# Nanobody design against an alpha-L-rhamnosidase C-terminal domain-containing protein

Target, from Actinomycetes (possibly a single domain of the protein): MILAQIEEWFHSGLAGIRAGSVAYRSLVVQPKVVGDLTHVKGSYRTPQGMARTEWTRGDGRFRLTVTVPTNTTAEVRVPTLGGRPGPTPDRATFTGVDGGYAVYRVPSGMYTFSTSTR

Starting nanobody (VHH): DVQLVESGGGLVQPGGSLRLSCAASGDISSISTRGWYRQAPGKQRELVATIDNKGNPFYADSVKGRFTISRDNAKNTVYLQMNSLRPEDTAVYYCNAEDSRNIYSGKDYWGQGTLVTVSS

Structure prediction before any mutation:
């Protein structure tokens, strides 16, 4: 399906948004920090609304903002980049560390995560 | 202003244990992530362990399984239990605290450090 192929391209892209379940009621957000990129934005329209990610890095910090549509949950995988994870956002649940990612589960809302490498 | 005071450093034989303490005082209402760093002579300061505002720990690979970070919110104190110590753990250990309002500005508070020597 053409739309599914476009979604796979955005899913595998630097913003890292993908479906965790049918109809995107569950999302997985796993940004890929590659090369010298310092800023990436991504978005995807789901049946529940717009899912968005934006990440930046520089001066020893990585910051990831995630927008999760209404009636949607997300698993957010925050790159540790060899540094310390920042504080757990309100309403987020830390579920562990997996392969260089700090892993969180969040309900609908907007959340900011960070990592400090300084 | 926030003040951090470390204690518990000292001389220990390889395989031994030490417990470090870091008490926080002052304007601590916005402090969130607390942690321990260390610096050996001639090396850059490196992360050892952190504990966030909800008690979730994070460890550097070099200390995972040997060190345990914990906090006592009633005493505003963070602890580092160091077991199975090795000569390469010899360093000055610094307590760190991050201001949650300064996540965007990068403001951190540091203690003055406590020396840990692991001598074979």
């Amino acid at each position: 399906m053409i739309l599914a192929q476009i979604e796979e391209w955005f899913h595998s892209g630097l913003a890292g948004i993908r479906a965790g379940s049918v109809a995107y009621r569950s999302l997985v957000v796993q940004p890929k920090v590659v090369g010298d990129l310092t800023h990436v934005k991504g978005s995807y329209r789901t049946p529940q609304g717009m899912a968005r990610t934006e990440w930046t890095r520089g001066d020893g910090r990585f910051r990831l903002t995630v927008t999760v549509p209404t009636n949607t949950t997300a698993e957010v995988r925050v790159p540790t980049l060899g540094g310390r994870p920042g504080p757990t956002p309100d309403r987020a649940t830390f579920t562990g560390v997996d392969g260089g990612y700090a892993v969180y589960r969040v309900p609908s809302g907007m959340y900011t995560f960070s990592t400090s490498t300084r | 202003d926030v003040q951090l005071v470390e204690s518990g450093g000292g001389l220990v034989q390889p395989g031994g244990s030490l417990r470090l303490s870091c008490a926080a005082s002052g304007d601590i209402s916005s402090i969130s992530t607390r942690g321990w760093y260390r610096q050996a002579p001639g090396k850059q300061r490196e992360l050892v362990a952190t504990i966030d505002n909800k008690g979730n720990p994070f460890y550097a690979d070099s200390v995972k399984g040997r060190f345990t970070i914990s906090r006592d919110n009633a005493k505003n104190t963070v602890y580092l239990q160091m077991n199975s110590l090795r000569p390469e753990d010899t360093a000055v250990y610094y307590c760190n605290a991050e201001d949650s309002r300064n996540i965007y500005s990068g403001k951190d508070y540091w203690g003055q450090g406590t020396l840990v020597t692991v001598s074979s």

Residues are numbered sequentially along each chain, not by an antibody scheme. All structures and binding effects here are computed rather than measured.

The site combines a target loop, running from G83 to D90, with neighboring strands that carry R61, R63, F94 and V97. In the starting design, the target's R84 is surrounded by the binder's Y37, L47, T50, N96, E98 and D108. The binder's CDR2 hydrogen-bonds to target T88, while CDR3 reaches target R61, R63 and R118. Each variant is built on and compared with the working design, the best one up to that point.

## 1. D52Y

Computed for D52Y: weaker binding to the target. The binder's D52, in CDR2, hydrogen-bonds to target T88. Tyrosine replaces a short carboxylate with a large ring that probably cannot make the same bond in the same space. The variant has no reliably predicted pose, so its contacts are unknown. D52 stays.

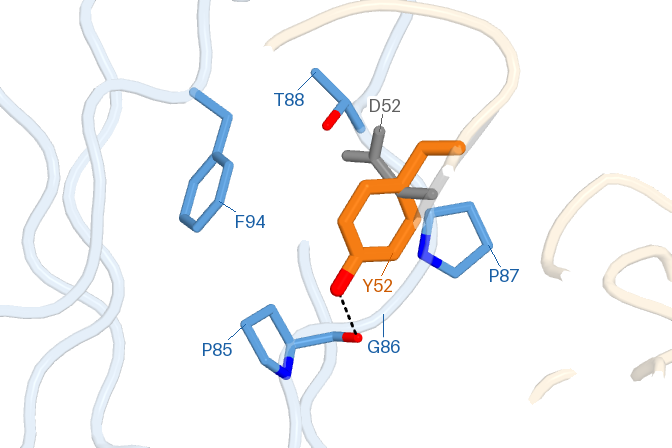
D52Y near target P87, T88 and F94, with the old side chain in gray, the new one in orange and target residues in blue. Each close-up shows one of several predicted models, with close polar atoms joined by dashes; some don't hold up in repeat predictions, and the text doesn't count them.

## 2. T33I+P57I+Y104W

The predicted effect of T33I+P57I+Y104W is to reduce binding. In the binder, T33 of CDR1 grazes target P85, G86 and P87, P57 of CDR2 lightly brushes target F94, and Y104 of CDR3 rests against target R63. All three replacements add hydrophobic bulk, and P57I also frees a constrained backbone. The model cannot place this variant with confidence, and the loss cannot be assigned to one mutation. None is kept.

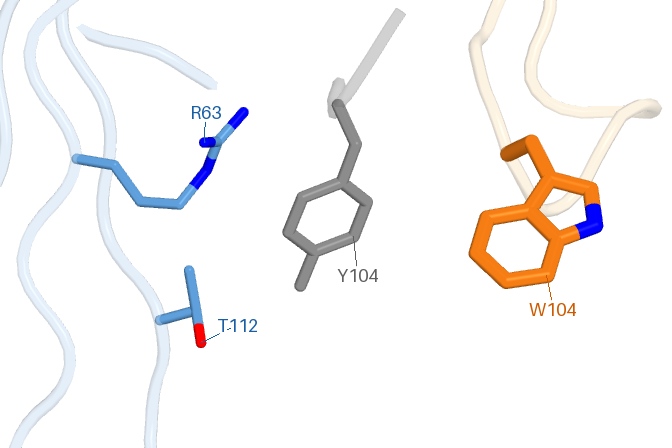
Y104W beside target R63 and T112, with the variant laid onto the earlier design's pose.

## 3. N96G+Y104K+D108K

Model output for N96G+Y104K+D108K: impaired binding. The binder's N96 hydrogen-bonds to target R84, and its D108 forms a salt bridge with the same arginine. The variant removes both partners and puts lysines where binder residues faced target R84 and R63. Charge repulsion is a plausible cause, but no dependable pose emerges and the mutations are not separated. The starting sequence remains the working design.

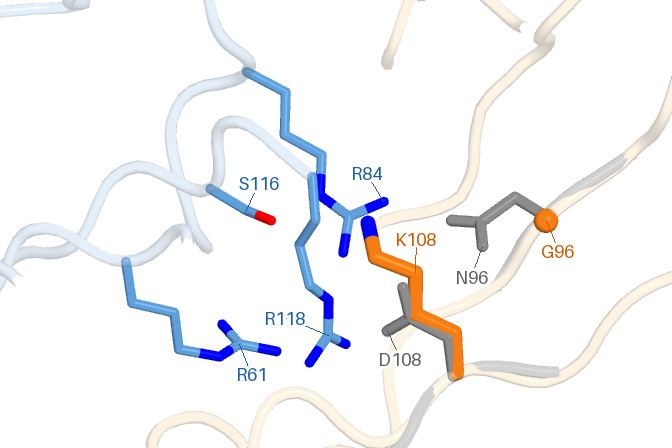
D108K and N96G near target R61, R84 and R118, superimposed on the earlier design's pose.

## 4. T50Q

When T50Q is applied, binding should strengthen greatly. The binder's T50, in CDR2, only packs against target R84. Glutamine keeps that packing and adds hydrogen bonds to R84 and to the backbone of target P85. Its longer reach and its amide, both a donor and an acceptor, appear to suit this loop.

The gain comes despite losses elsewhere: binder K54 and N96 give up hydrogen bonds to the target's P89 backbone and R84, respectively, and binder F58 leaves target T80. T50Q enters the working design.

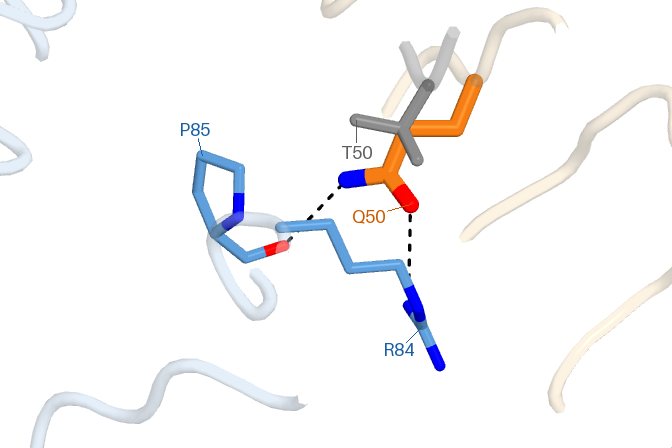
T50Q with target R84 and P85.

## 5. T33I

Computed for T33I: much weaker binding. The binder's T33 makes only glancing contact with target P87. Isoleucine trades its hydroxyl for a larger, wholly nonpolar side chain, and the predicted pose becomes uncertain. So marginal a contact does not explain so large a loss. The working design keeps T33.

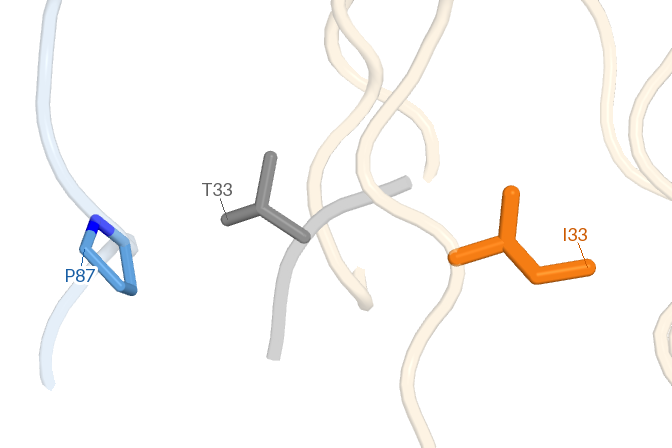
T33I next to target P87, overlaid on the earlier design's pose.

## 6. Q50T+D52E+Y104W

Relative to the working design, Q50T+D52E+Y104W is expected to reduce binding sharply. Q50T takes away the binder glutamine that bonds to target R84 and P85. D52E keeps the charge but lengthens a side chain that bonds to both the side chain and backbone of target T88. Y104W enlarges the ring lying on target R63.

No trustworthy pose results. Undoing the gain of variant 4 probably contributes, though the other two mutations cannot be judged separately. The variant is dropped.

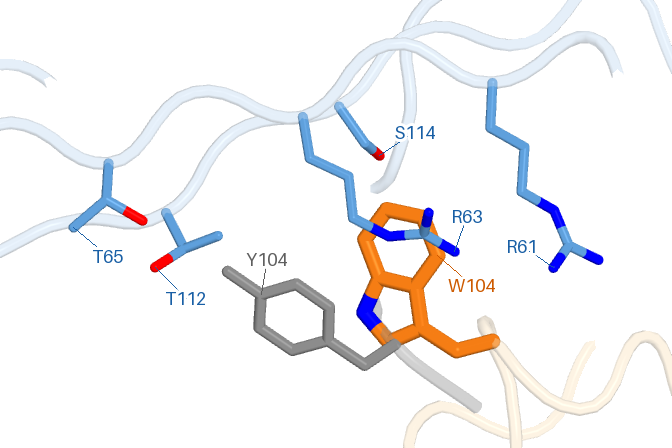
Y104W among target R61, R63, T112 and S114, with the variant placed on the earlier design's pose.

## 7. G106V

Model output for G106V: improved binding. In the working design, the binder's G106 in CDR3 has no persistent contact with the target. Valine packs against target R61. An arginine offers a stretch of hydrocarbon as well as a charge, and a small nonpolar group can make use of it. Replacing glycine may also stiffen the loop. G106V is carried forward.

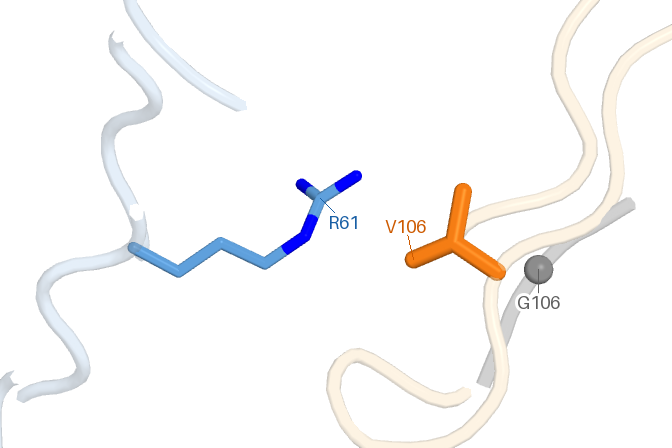
G106V with target R61.

## 8. I103L

With I103L applied, binding should strengthen. The binder's I103, in CDR3, packs against target R63, T112 and S114, and its backbone hydrogen-bonds to R63. Leucine keeps all of this except the T112 contact, and the neighboring binder residue Y104 gains a hydrogen bond to target T56. Leucine branches farther from the backbone, which may let this part of CDR3 settle better on the strands. I103L joins the working design.

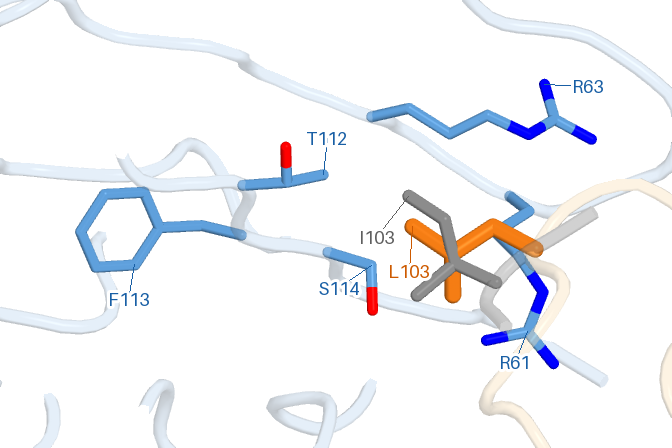
I103L beside target R61, R63, T112 and S114.

## 9. N56W

Computed for N56W: weaker binding. The binder's N56, in CDR2, hydrogen-bonds to target T88 and packs against target F94. Tryptophan touches T88, T93 and F94 but loses the hydrogen bond. The broader contact apparently does not make up for the lost polar one. N56 is retained.

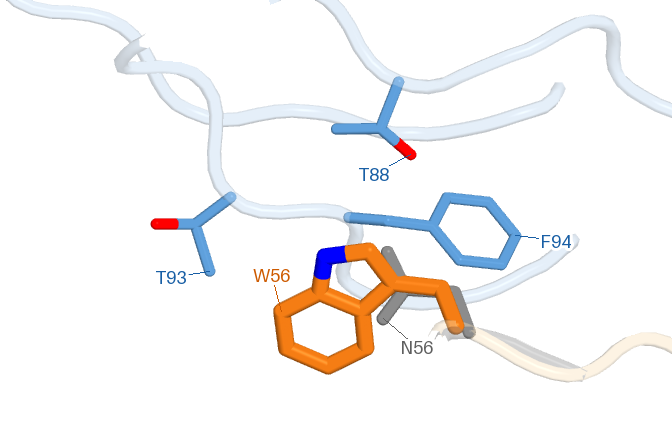
N56W with target T88, T93 and F94.

## 10. D52S

The D52S variant is predicted to reduce binding severely. The binder's D52 lies against target P87 and hydrogen-bonds to the side chain and backbone of target T88. Serine is small and polar, yet the model finds no convincing pose for it. Bulk alone therefore cannot account for the sensitivity of this position. A single, shorter hydroxyl probably cannot stand in for the carboxylate. D52 stays.

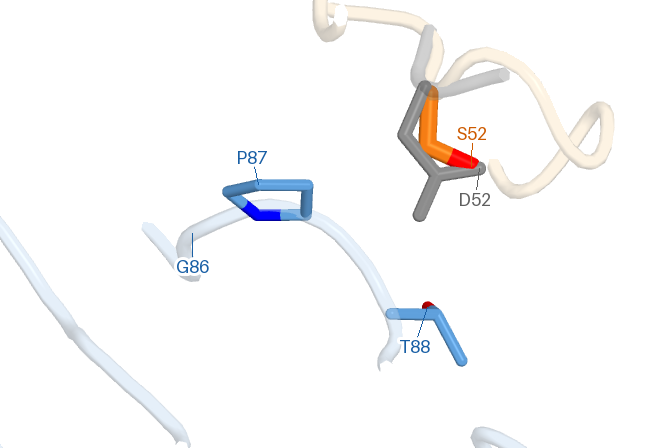
D52S near target G86, P87 and T88, laid onto the earlier design's pose.

## 11. S32T+T33I+R34M

Model output for S32T+T33I+R34M: improved binding. All three mutations are in the binder's CDR1. T32 packs against target P87 as serine did, while I33 turns a faint contact into packing on target G86 and P87. Neither arginine nor methionine at position 34 contacts the target consistently. Elsewhere, binder K54 comes to rest against target D90.

A more nonpolar CDR1 plausibly suits this glycine and proline surface. However, T33I alone is strongly unfavorable in variant 5, so its effect seems to depend on context, either its new neighbors or the intervening CDR3 mutations. No single mutation can take the credit, and all three are carried forward.

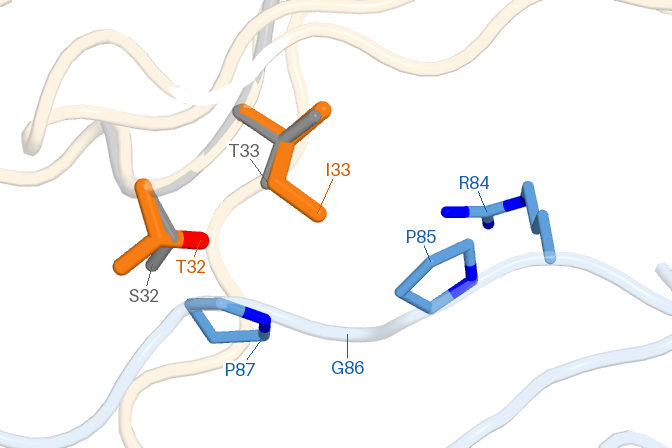
T33I and S32T along target R84, P85, G86 and P87.

## 12. T32L+N56T+Y104E

When T32L+N56T+Y104E is applied, binding should weaken greatly. Binder L32 still packs against target P87, and the threonine at binder position 56 keeps both the hydrogen bond to target T88 and the contact with F94. Binder E104 forms a salt bridge with target R63, replacing the tyrosine's packing on R63 and its hydrogen bond to target T56.

The loss of the aromatic ring may matter, but these contacts do not identify the cause. A new salt bridge is no guarantee of a better design. The working design is unchanged.

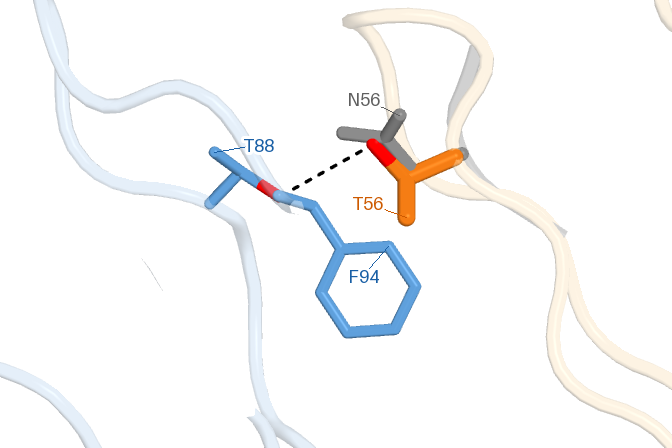
N56T with target T88 and F94.

## 13. D52M

Computed for D52M: much weaker binding. Methionine at binder position 52 packs against target F94 but makes neither of the aspartate's hydrogen bonds to target T88.

The surroundings rearrange too. Binder N56 trades its bond to T88 for one to the target's T95 backbone, and binder K54 leaves target D90 and bonds to T88 through its own backbone. Binder L103 shifts its packing from target R63 to P87. This suggests that D52 helps hold the wider interface in register. The mutation is not kept.

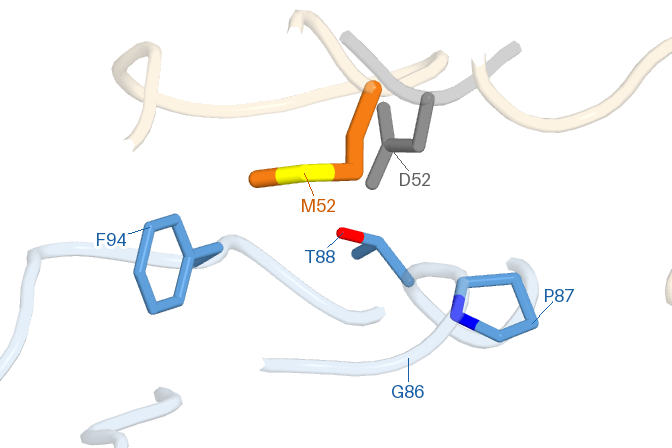
D52M near target P87, T88 and F94.

## 14. D52I

The expected effect of D52I is a large reduction in binding. Isoleucine is closer to aspartate in length, but its side chain cannot hydrogen-bond to target T88, and the binder's placement becomes uncertain. Together with tyrosine, serine and methionine, it points to a need for both the reach and the chemistry of aspartate. D52 remains.

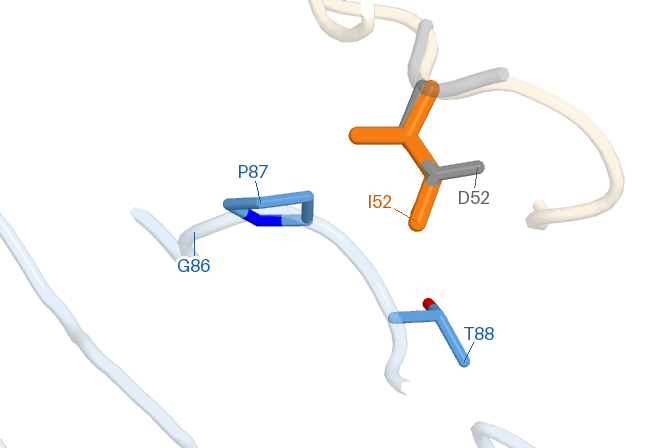
D52I near target G86, P87 and T88, superimposed on the earlier design's pose.

## 15. L103E

Model output for L103E: impaired binding. In the working design, binder L103 packs against target R61, R63 and S114. Glutamate keeps the R63 packing and the backbone hydrogen bond but loses the other two contacts, and it forms no salt bridge with either arginine. Binder Y104 also loses its bond to target T56.

Binder E98 and D108 gain salt bridges with target R118, which is not enough to compensate. Despite the positive charges nearby, position 103 seems better served by nonpolar packing. L103 is retained.

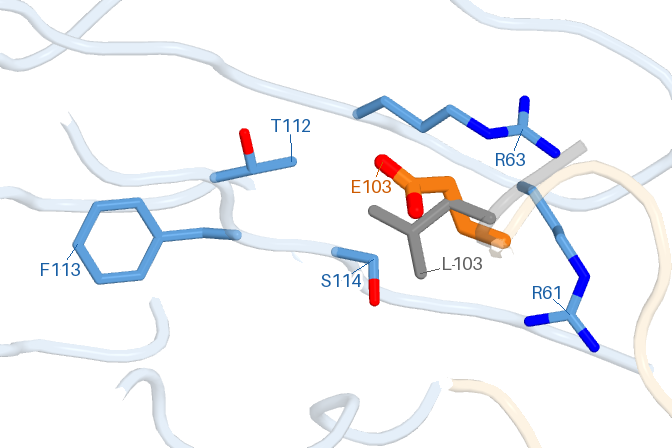
L103E beside target R61, R63, T112 and S114.

## 16. Y104W

When Y104W is applied, binding should stay about the same. Tryptophan at binder position 104 keeps the packing against target R63 but not the hydrogen bond to target T56, while binder L103 picks up contact with target T112. Either aromatic ring appears to serve, and the T56 bond looks dispensable. This hints that the accompanying mutations drive the losses in variants 2 and 6, although the backgrounds differ. The working design keeps Y104.

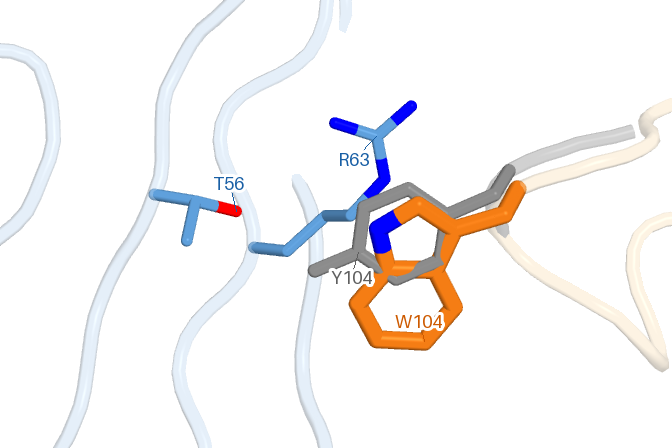
Y104W with target T56 and R63.

## Final design

The best design is variant 11, which carries S32T+T33I+R34M+T50Q+I103L+G106V. It is predicted to bind far better than the starting nanobody, and its interface is modelled with confidence.

Final sequence: DVQLVESGGGLVQPGGSLRLSCAASGDISSITIMGWYRQAPGKQRELVAQIDNKGNPFYADSVKGRFTISRDNAKNTVYLQMNSLRPEDTAVYYCNAEDSRNLYSVKDYWGQGTLVTVSS

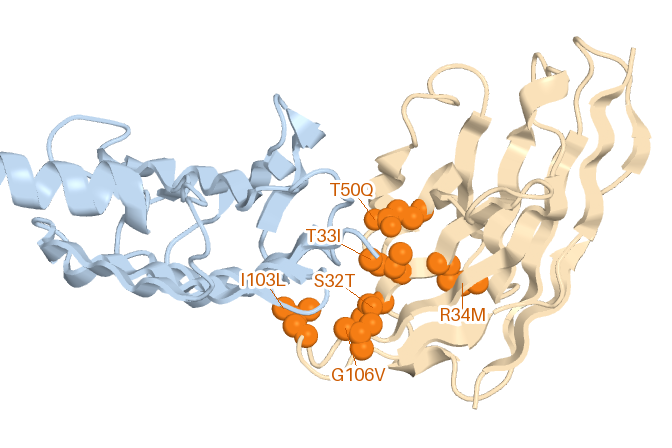
The final complex, with the target in pale blue, the binder in pale orange and the side chains that differ from the start as orange spheres.

## What this target wants from a binder

On the target's loop, the predictions favor precisely placed polar groups. Binder Q50 bonds to target R84 and the P85 backbone, and it brings the largest single-mutation gain. Binder Y37, L47, F58 and E98 also surround R84, with E98 forming salt bridges to both R84 and R61. Target T88 is best met by aspartate at binder position 52, supported by a small hydrogen-bonding side chain such as asparagine at 56. Binder K54 pairs with target D90.

Around these anchors, the predictions favor nonpolar packing. On the strands, that means leucine at binder position 103, tyrosine or tryptophan at 104 and valine at 106, lying against target R61 and R63. Binder T32 and I33 cover the target's G86 and P87, but they are supported only as a set with M34.

The predictions argue against replacing D52, putting tryptophan at 56 or introducing T33I on its own. Lysines facing the target's arginines are suspect, though they appear only in combination. Acidic residues are not automatically helpful either: both variants that put glutamate in place of L103 or Y104 are predicted to bind more weakly.